The target, a KTSC domain-containing protein from Xanthomonadaceae: MAWKKVESYSFGYRHSDKKFWVYYTLENTNTTTQLFVTPTQFTALAQLFTSSQSVNYETTGGYFSTGAHTLA

The starting antibody Fv: VH: EVQLVESGGGLVQPGGSLRLSCAASGFTFSFSPAHWVRQAPGKGLEWVASIFSLIGSTSYADSVKGRFTISADTSKNTAYLQMNSLRAEDTAVYYCARTEIPLGSGSPSRFPYYLDYWGQGTLVTVSS VL: DIQMTQSPSSLSASVGDRVTITCRASQSIDDDLAWYQQKPGKAPKLLIYSASTLQSGVPSRFSGSRSGTDFTLTISSLQPEDFATYYCQQVYSKTNTFGQGTKVEIK

Modelled complex:
């Protein structure tokens, strides 16, 4: 089990077949992951990715997380 | 048909600069990472740099960081390697290679950067 | 950096022989390993990816396997066109690395 920072990402939509995707890379890896998503998932992930300076991925369970945010 | 054609190699003095080009056809660098790998005469393979334009990702070997810059012009479907402050140990055949990332229709997929197609290389010689 | 130690550095074999080439990774790289074939004066060609998956168009006499951090390329029956230098590559880390190569020569 390991958390890795999402280093780069790109959201995309192909009109010819209405497919939505996210491409992302993780720190210290030589790999791109292509994730096809529903329109609802696309919107939710876009909000998650843009809501923080840092998004992390857990490689065993497949979780995206912004990590801890401490409120006053 | 997939093709990669490198150009721009030649003889250059130490401290000089050279720009290599890799023109692609049969696929687009917009959706495929591009790579430079070099091979010194009589030696093994050494990865130099990678770029994936779609996501804005670049990476470099420690031996070339700060001296070399990889870039791509997706409108010309061409990748570049700008080599500055060249040294004798940079003498090598420079290969362009790509990673295919199929735009799949159903499965989440992980694409490690295997080099599934290579150009024929361009020779760079750094000598006084 | 992850070091890939390839052995042997060269070997001589006869047509029809079973040939085994190994690479050891200095740490776990999962299955993120490729094998390439390079003939003199030519660019490398991808043979195997994901440690054991044969690239399209590669003859079935080639196979790859993993045991922990030890990876093996096997040619079940060596053919005249298989004289080449073979390289492994780990693609697990961003600073990806090749083994030093194994030259296969005919006796």
């Amino acid at each position: 089990m390991a958390w890795k920072k999402v280093e780069s990402y790109s959201f995309g939509y192909r009109h010819s077949d209405k497919k939505f995707w996210v491409y992302y890379t993780l720190e210290n890896t030589n790999t791109t992951t292509q994730l096809f998503v529903t329109p609802t998932q696309f919107t939710a992930l876009a909000q998650l990715f843009t809501s923080s300076q840092s998004v992390n991925y857990e490689t065993t369970g497949g979780y995206f997380s912004t990590g801890a945010h401490t409120l006053a | 048909e997939v093709q990669l054609v490198e150009s721009g190699g030649g003889l250059v003095q130490p401290g000089g600069s050279l720009r290599l080009s890799c023109a692609a056809s049969g696929f687009t660098f917009s959706f495929s990472p591009a790579h430079w790998v070099r091979q010194a005469p009589g030696k093994g393979l050494e990865w130099v740099a990678s770029i994936f334009s779609l996501i804005g990702s670049t990476s470099y070997a420690d031996s070339v960081k700060g001296r070399f810059t990889i870039s791509a012009d997706t409108s010309k479907n061409t990748a570049y390697l700008q080599m500055n402050s060249l040294r004798a140990e940079d003498t090598a055949v420079y290969y362009c290679a790509r990673t295919e990332i199929p735009l799949g229709s159903g499965s989440p997929s992980r694409f490690p950067y295997y080099l599934d197609y290579w150009g024929q290389g361009t020779l760079v010689t750094v000598s006084s | 950096d992850i070091q890939m130690t390839q052995s042997p550095s060269s070997l001589s074999a006869s047509v029809g022989d079973r040939v085994t080439i190994t690479c050891r990774a200095s740490q776990s790289i999962d299955d993120d390993l490729a094998w390439y074939q390079q003939k003199p004066g030519k660019a490398p060609k991808l043979l195997i990816y994901s440690a054991s998956t044969l690239q399209s168009g590669v003859p079935s006499r080639f196979s790859g396997s993993r045991s922990g951090t030890d990876f093996t390329l096997t040619i079940s029956s060596l053919q005249p066109e298989d004289f080449a230098t073979y390289y492994c590559q780990q693609v697990y880390s961003k600073t990806n690395t090749f083994g030093q190569g194994t030259k296969v020569e005919i006796k």

The site centred on a target strand, Thr31 to Phe36, the preceding Asn28 to Asn30 loop, and nearby strands bearing Ser10, Arg14, Trp21 and Tyr23. Binder residues are marked HC (heavy chain) or LC (light chain), and unmarked ones are the target's. Numbering is sequential along each chain.

Initially, CDR-H3 paired backbones with Asn30, Thr32 and Gln34, CDR-H2 lay against Tyr23, and CDR-L3 reached Glu7 and the loop. Every structure and binding verdict here came from computation, not experiment.

## Step 1: HC 104, LC 92

With tyrosine in place of HC Gly104 and phenylalanine in place of LC Tyr92, predicted binding was essentially unaffected. Before and after, HC 104 only grazed Gln34 and Phe36, and LC 92 only grazed the loop. The starting design remained the running best.

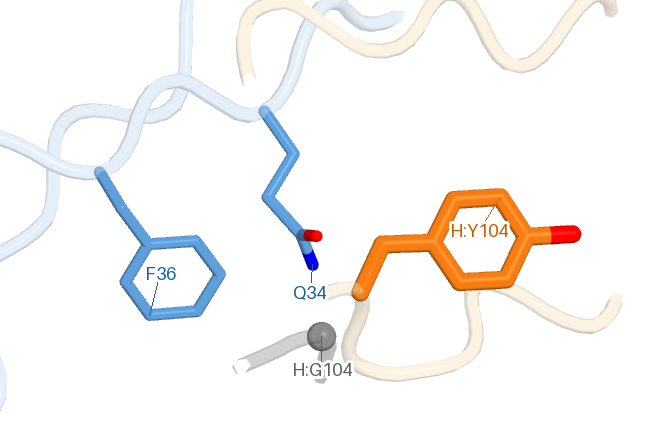
Tyrosine (orange) in place of HC Gly104 (gray), with target Gln34 and Phe36 (blue). Each close-up shows one of several predicted models, with close polar atoms joined by dashes; the discussion ignores those that don't recur across predictions.

## Step 2: HC 108

The mutant with glutamate in place of HC Pro108 looked like an improvement in the prediction and became the running best. Proline had rested on Leu35, whereas glutamate reached Thr33 too. HC Ser107 gained a backbone hydrogen bond with Phe36, though LC Asn96 lost its packing against Asn30. Removing proline's constraint may have let CDR-H3 pair further along the strand.

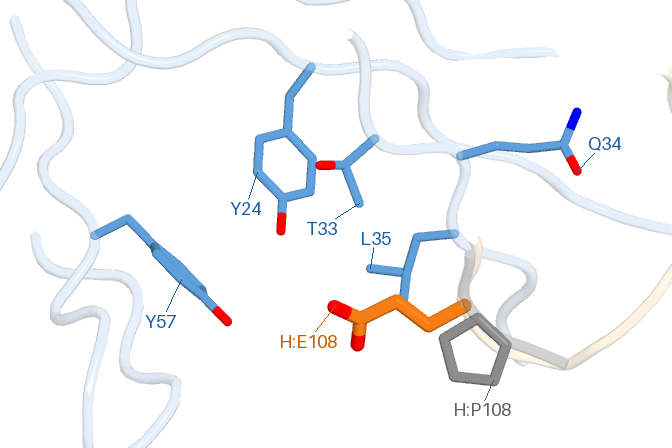
Glutamate in place of HC Pro108, with target Thr33 and Leu35.

## Step 3: HC 55 and 103, LC 32

Upon putting leucine in place of HC Ile55, phenylalanine in place of HC Leu103 and tyrosine in place of LC Asp32, the complex was predicted to form more readily. All three were carried forward.

HC 103 went from glancing contacts to packing against Arg14, Trp21 and Phe36, whose flat side chains plausibly suit an aromatic partner. HC 55 traded Ser8 for Tyr23, LC 32 began to brush Thr31, and other HC contacts with Trp21 and Tyr23 lapsed. No edit's contribution was isolated.

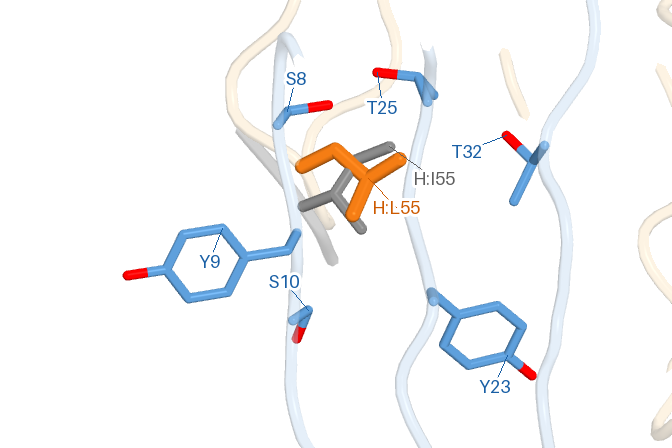
Leucine in place of HC Ile55, with target Ser8, Tyr9, Ser10, Tyr23 and Thr25.

## Step 4: HC 54 and 108

With phenylalanine in place of HC Leu54 and isoleucine in place of HC Glu108, predicted binding improved, and both joined the running best. HC 54 still met Ser10 and Tyr23, and HC 108 still met Thr33 and Leu35, while HC Leu55 lost Ser10 and Tyr23. A ring beside Tyr23, or a nonpolar group beside Leu35, may have matched the same partners better.

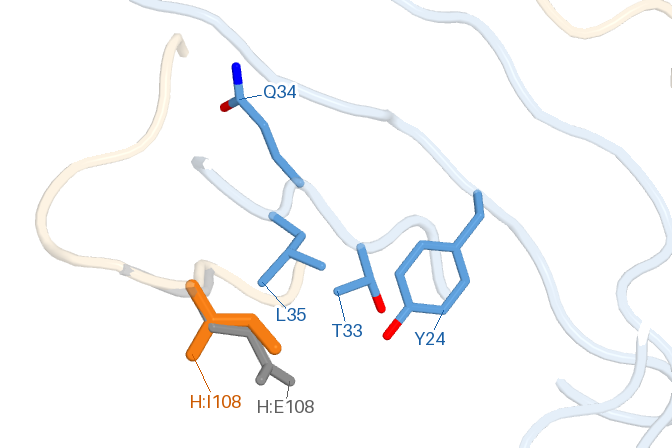
Isoleucine in place of HC Glu108, with target Thr33 and Leu35.

## Step 5: HC 103

Valine in place of HC Phe103 looked like a setback in the model and was dropped. Packing against Arg14, Trp21 and Phe36 gave way to marginal contact, and LC Lys94 lost its backbone bond with Asn28. Valine was probably too small to span this patch.

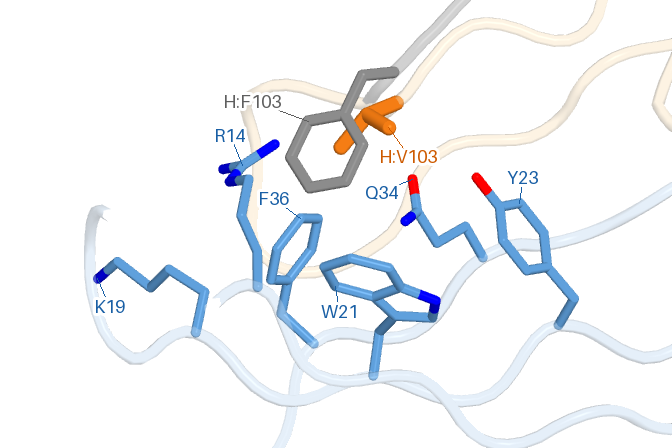
Valine in place of HC Phe103, with target Arg14, Trp21 and Phe36.

## Step 6: HC 107, LC 91 and 94

Upon putting leucine in place of HC Ser107, threonine in place of LC Val91 and tyrosine in place of LC Lys94, the complex was predicted to form far less readily. None was kept.

Leucine retained the backbone bond with Phe36 and added contact with Leu35, while LC 91 stayed peripheral. Tyrosine hydrogen-bonded to Asn28 but gave up lysine's backbone pairing there and its salt bridge with Glu7. Losing that charge pair may have contributed.

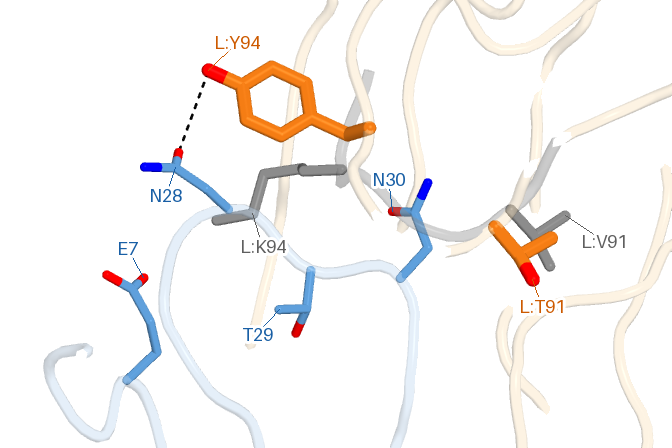
Tyrosine in place of LC Lys94 and threonine in place of LC Val91, with target Glu7, Asn28 and Asn30.

## Step 7: HC 101 and 112

With phenylalanine in place of HC Ile101 and glutamate in place of HC Pro112, predicted binding suffered badly, and the running best stood. Phenylalanine settled against Tyr23, which isoleucine had only skimmed, and glutamate still met Thr31. However, HC Tyr113 lost its backbone bond with Asn30 and its packing against Asn30 and Thr31. Proline's rigidity may have held this neighbour in position.

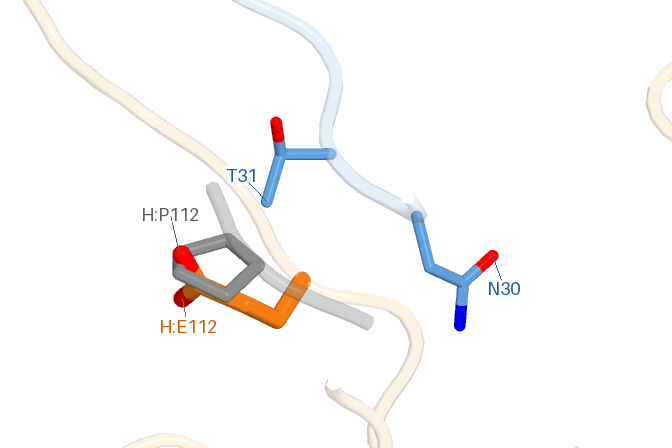
Glutamate in place of HC Pro112, with target Asn30 and Thr31.

## Step 8: HC 105, 109 and 113

The mutant with histidine in place of HC Ser105, tryptophan in place of HC Ser109 and arginine in place of HC Tyr113 looked much poorer in the prediction and was discarded. HC 105 still only brushed Phe36, and tryptophan leaned on Phe36 while keeping the backbone bond with Gln34. Arginine held Asn30 but lost tyrosine's packing against Thr31 and Thr32 and its hydrogen bond to Thr32, a plausible source of the decline.

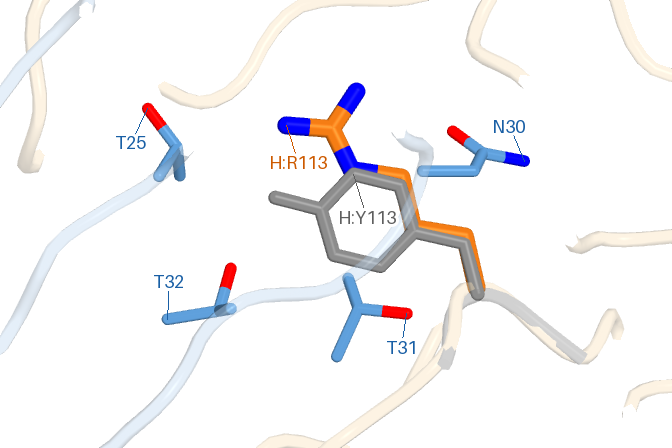
Arginine in place of HC Tyr113, with target Asn30, Thr31 and Thr32.

## Step 9: HC 107 and 111, LC 91

Upon putting glycine in place of HC Ser107, tryptophan in place of HC Phe111 and isoleucine in place of LC Val91, the complex was expected to form less readily. None was retained. The backbone bonds with Phe36 and Thr32 survived, tryptophan added contact with Gln34, and LC 91 remained marginal. These contacts did not explain the loss.

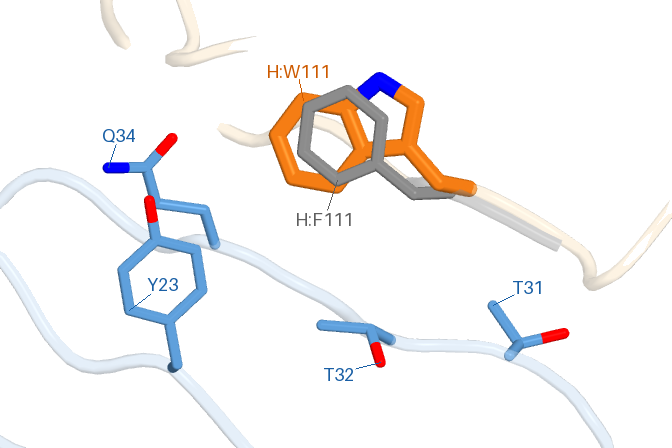
Tryptophan in place of HC Phe111, with target Thr32 and Gln34.

## Step 10: HC 103 and 108, LC 91

With aspartate in place of HC Phe103, proline in place of HC Ile108 and threonine in place of LC Val91, predicted binding suffered severely, and all were dropped. The modelled complex was too uncertain to assign new contacts. The edits removed the side chains covering both the Trp21 patch and Thr33 and Leu35, perhaps leaving too little anchorage.

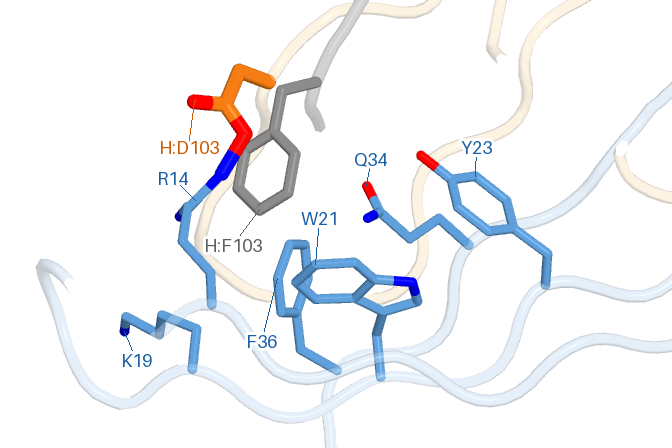
Aspartate in place of HC Phe103, with target Arg14, Trp21 and Phe36.

## Step 11: HC 103, LC 91

The mutant with aspartate in place of HC Phe103 and threonine in place of LC Val91 looked like a large setback in the model and was not kept. Aspartate formed a salt bridge with Arg14, but the ring's packing vanished, as did the backbone bond between LC Lys94 and Asn28. LC 91 stayed at the fringe. The charge pair apparently could not make up for the losses.

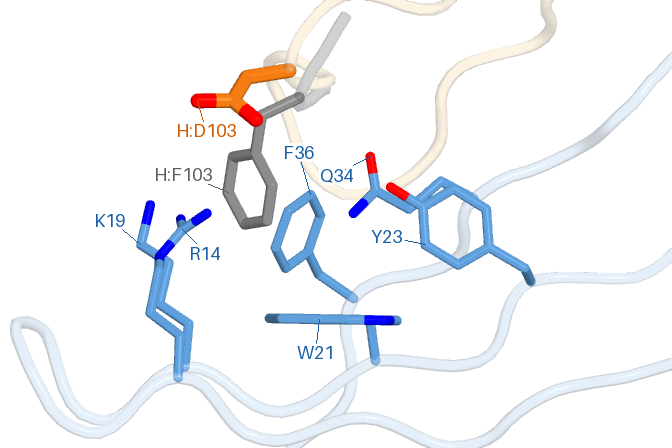
Aspartate in place of HC Phe103, with target Arg14, Lys19, Trp21 and Phe36.

## Step 12: HC 106 and 108, LC 94

Upon putting arginine in place of HC Gly106, alanine in place of HC Ile108 and histidine in place of LC Lys94, the complex was predicted to form far less readily. The running best stood.

Arginine, like glycine, hardly met Phe36. Alanine lost the packing against Thr33 and Leu35, and histidine gained loop contacts but surrendered the Glu7 salt bridge. Either loss could have mattered.

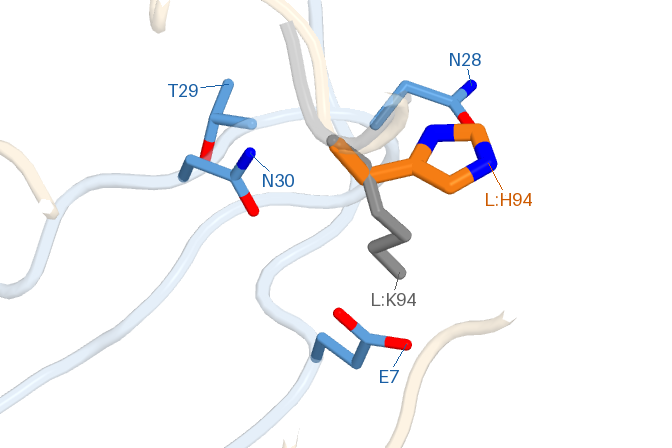
Histidine in place of LC Lys94, with target Glu7, Asn28, Thr29 and Asn30.

## Step 13: LC 91

With threonine in place of LC Val91 alone, predicted binding suffered, and valine stayed. Both residues only skimmed Asn30 and Thr31, and LC Asn96 even gained a hydrogen bond to Asn30, so the contacts offered no explanation. The decline was milder than in step 11, suggesting that aspartate at HC 103 had carried its own cost.

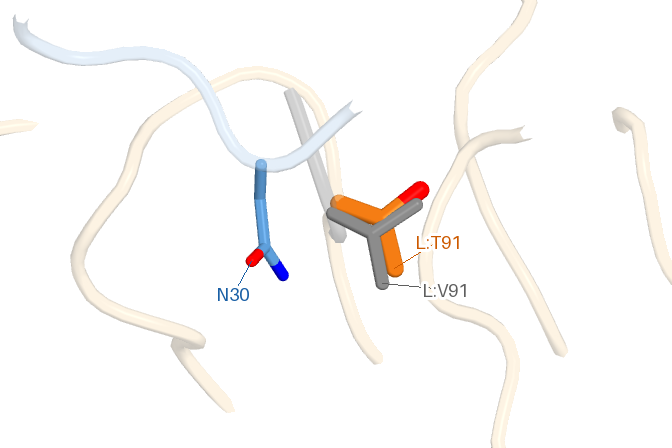
Threonine in place of LC Val91, with target Asn30.

## Step 14: LC 96

Isoleucine in place of LC Asn96 looked like a move backward in the prediction and was set aside. It pressed against Asn30, which asparagine had scarcely reached, and neighbouring LC backbone groups gained hydrogen bonds to Asn30. Why the result was poorer despite added contact was unclear.

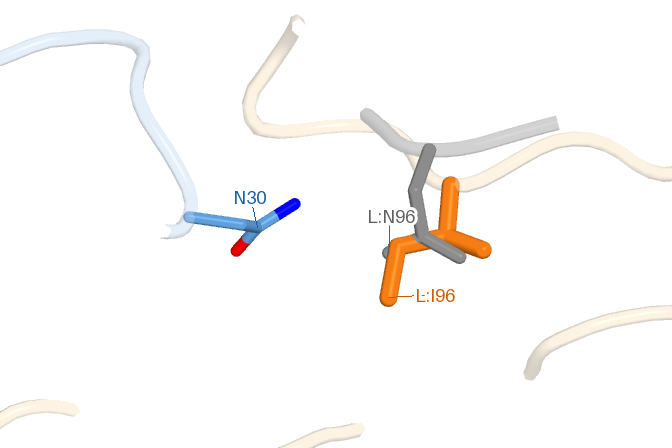
Isoleucine in place of LC Asn96, with target Asn30.

## Step 15: HC 112 and 113

Upon putting threonine in place of both HC Pro112 and HC Tyr113, the complex was expected to form far less readily. Neither was kept. Both threonines hydrogen-bonded to Asn30, but the original packing across Asn30 to Thr32 disappeared, along with tyrosine's backbone pairing and its bond to Thr32. Small polar groups seemed a poor substitute for the two rings.

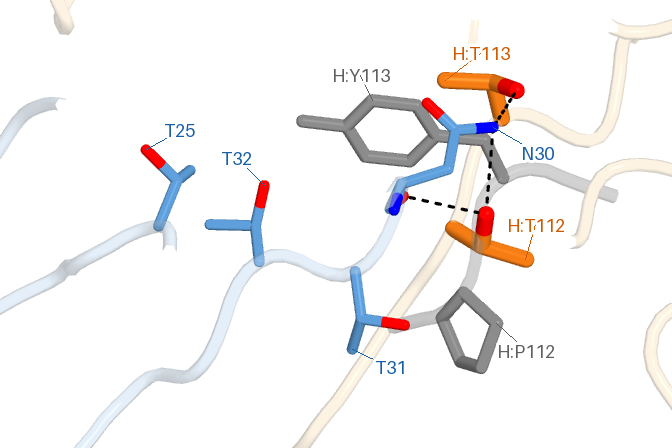
Threonines in place of HC Pro112 and HC Tyr113, with target Asn30, Thr31 and Thr32.

## Step 16: HC 109, LC 96

With threonine in place of HC Ser109 and serine in place of LC Asn96, predicted binding suffered, and both were dropped. HC 109 kept its backbone bond with Gln34, and LC 96 still just brushed Asn30, leaving the loss unexplained.

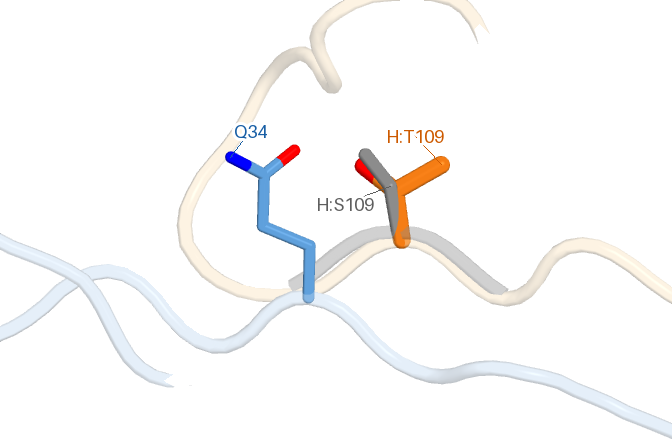
Threonine in place of HC Ser109, with target Gln34.

## What the predictions favored

The best design, from step 4, was predicted to bind far better than the start: VH: EVQLVESGGGLVQPGGSLRLSCAASGFTFSFSPAHWVRQAPGKGLEWVASIFSFLGSTSYADSVKGRFTISADTSKNTAYLQMNSLRAEDTAVYYCARTEIPFGSGSISRFPYYLDYWGQGTLVTVSS VL: DIQMTQSPSSLSASVGDRVTITCRASQSIDDYLAWYQQKPGKAPKLLIYSASTLQSGVPSRFSGSRSGTDFTLTISSLQPEDFATYYCQQVYSKTNTFGQGTKVEIK

It carried HC Phe54, HC Leu55, HC Phe103, HC Ile108 and LC Tyr32, and its interface was modelled with confidence.

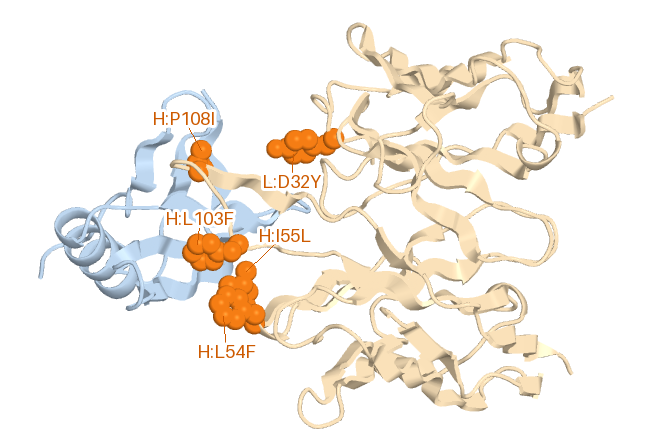
The final complex, with the target pale blue, the binder pale orange and the changed side chains as orange spheres.

The predictions favored a CDR-H3 paired along the target's backbone, with HC 107, 109, 111 and 113 bonded to Phe36, Gln34, Thr32 and Asn30 respectively. They preferred an aromatic ring at HC 103 against Arg14, Trp21 and Phe36. Grouped edits also pointed, less certainly, to a sizeable nonpolar residue at HC 108, a ring at HC 54 beside Tyr23, proline and tyrosine at HC 112 and 113, and lysine at LC 94 opposite Glu7.

They disfavored small or acidic residues at HC 103, proline at HC 108, threonine at LC 91 and isoleucine at LC 96. Designs that gained polar contacts while giving up established packing tended to fare worse.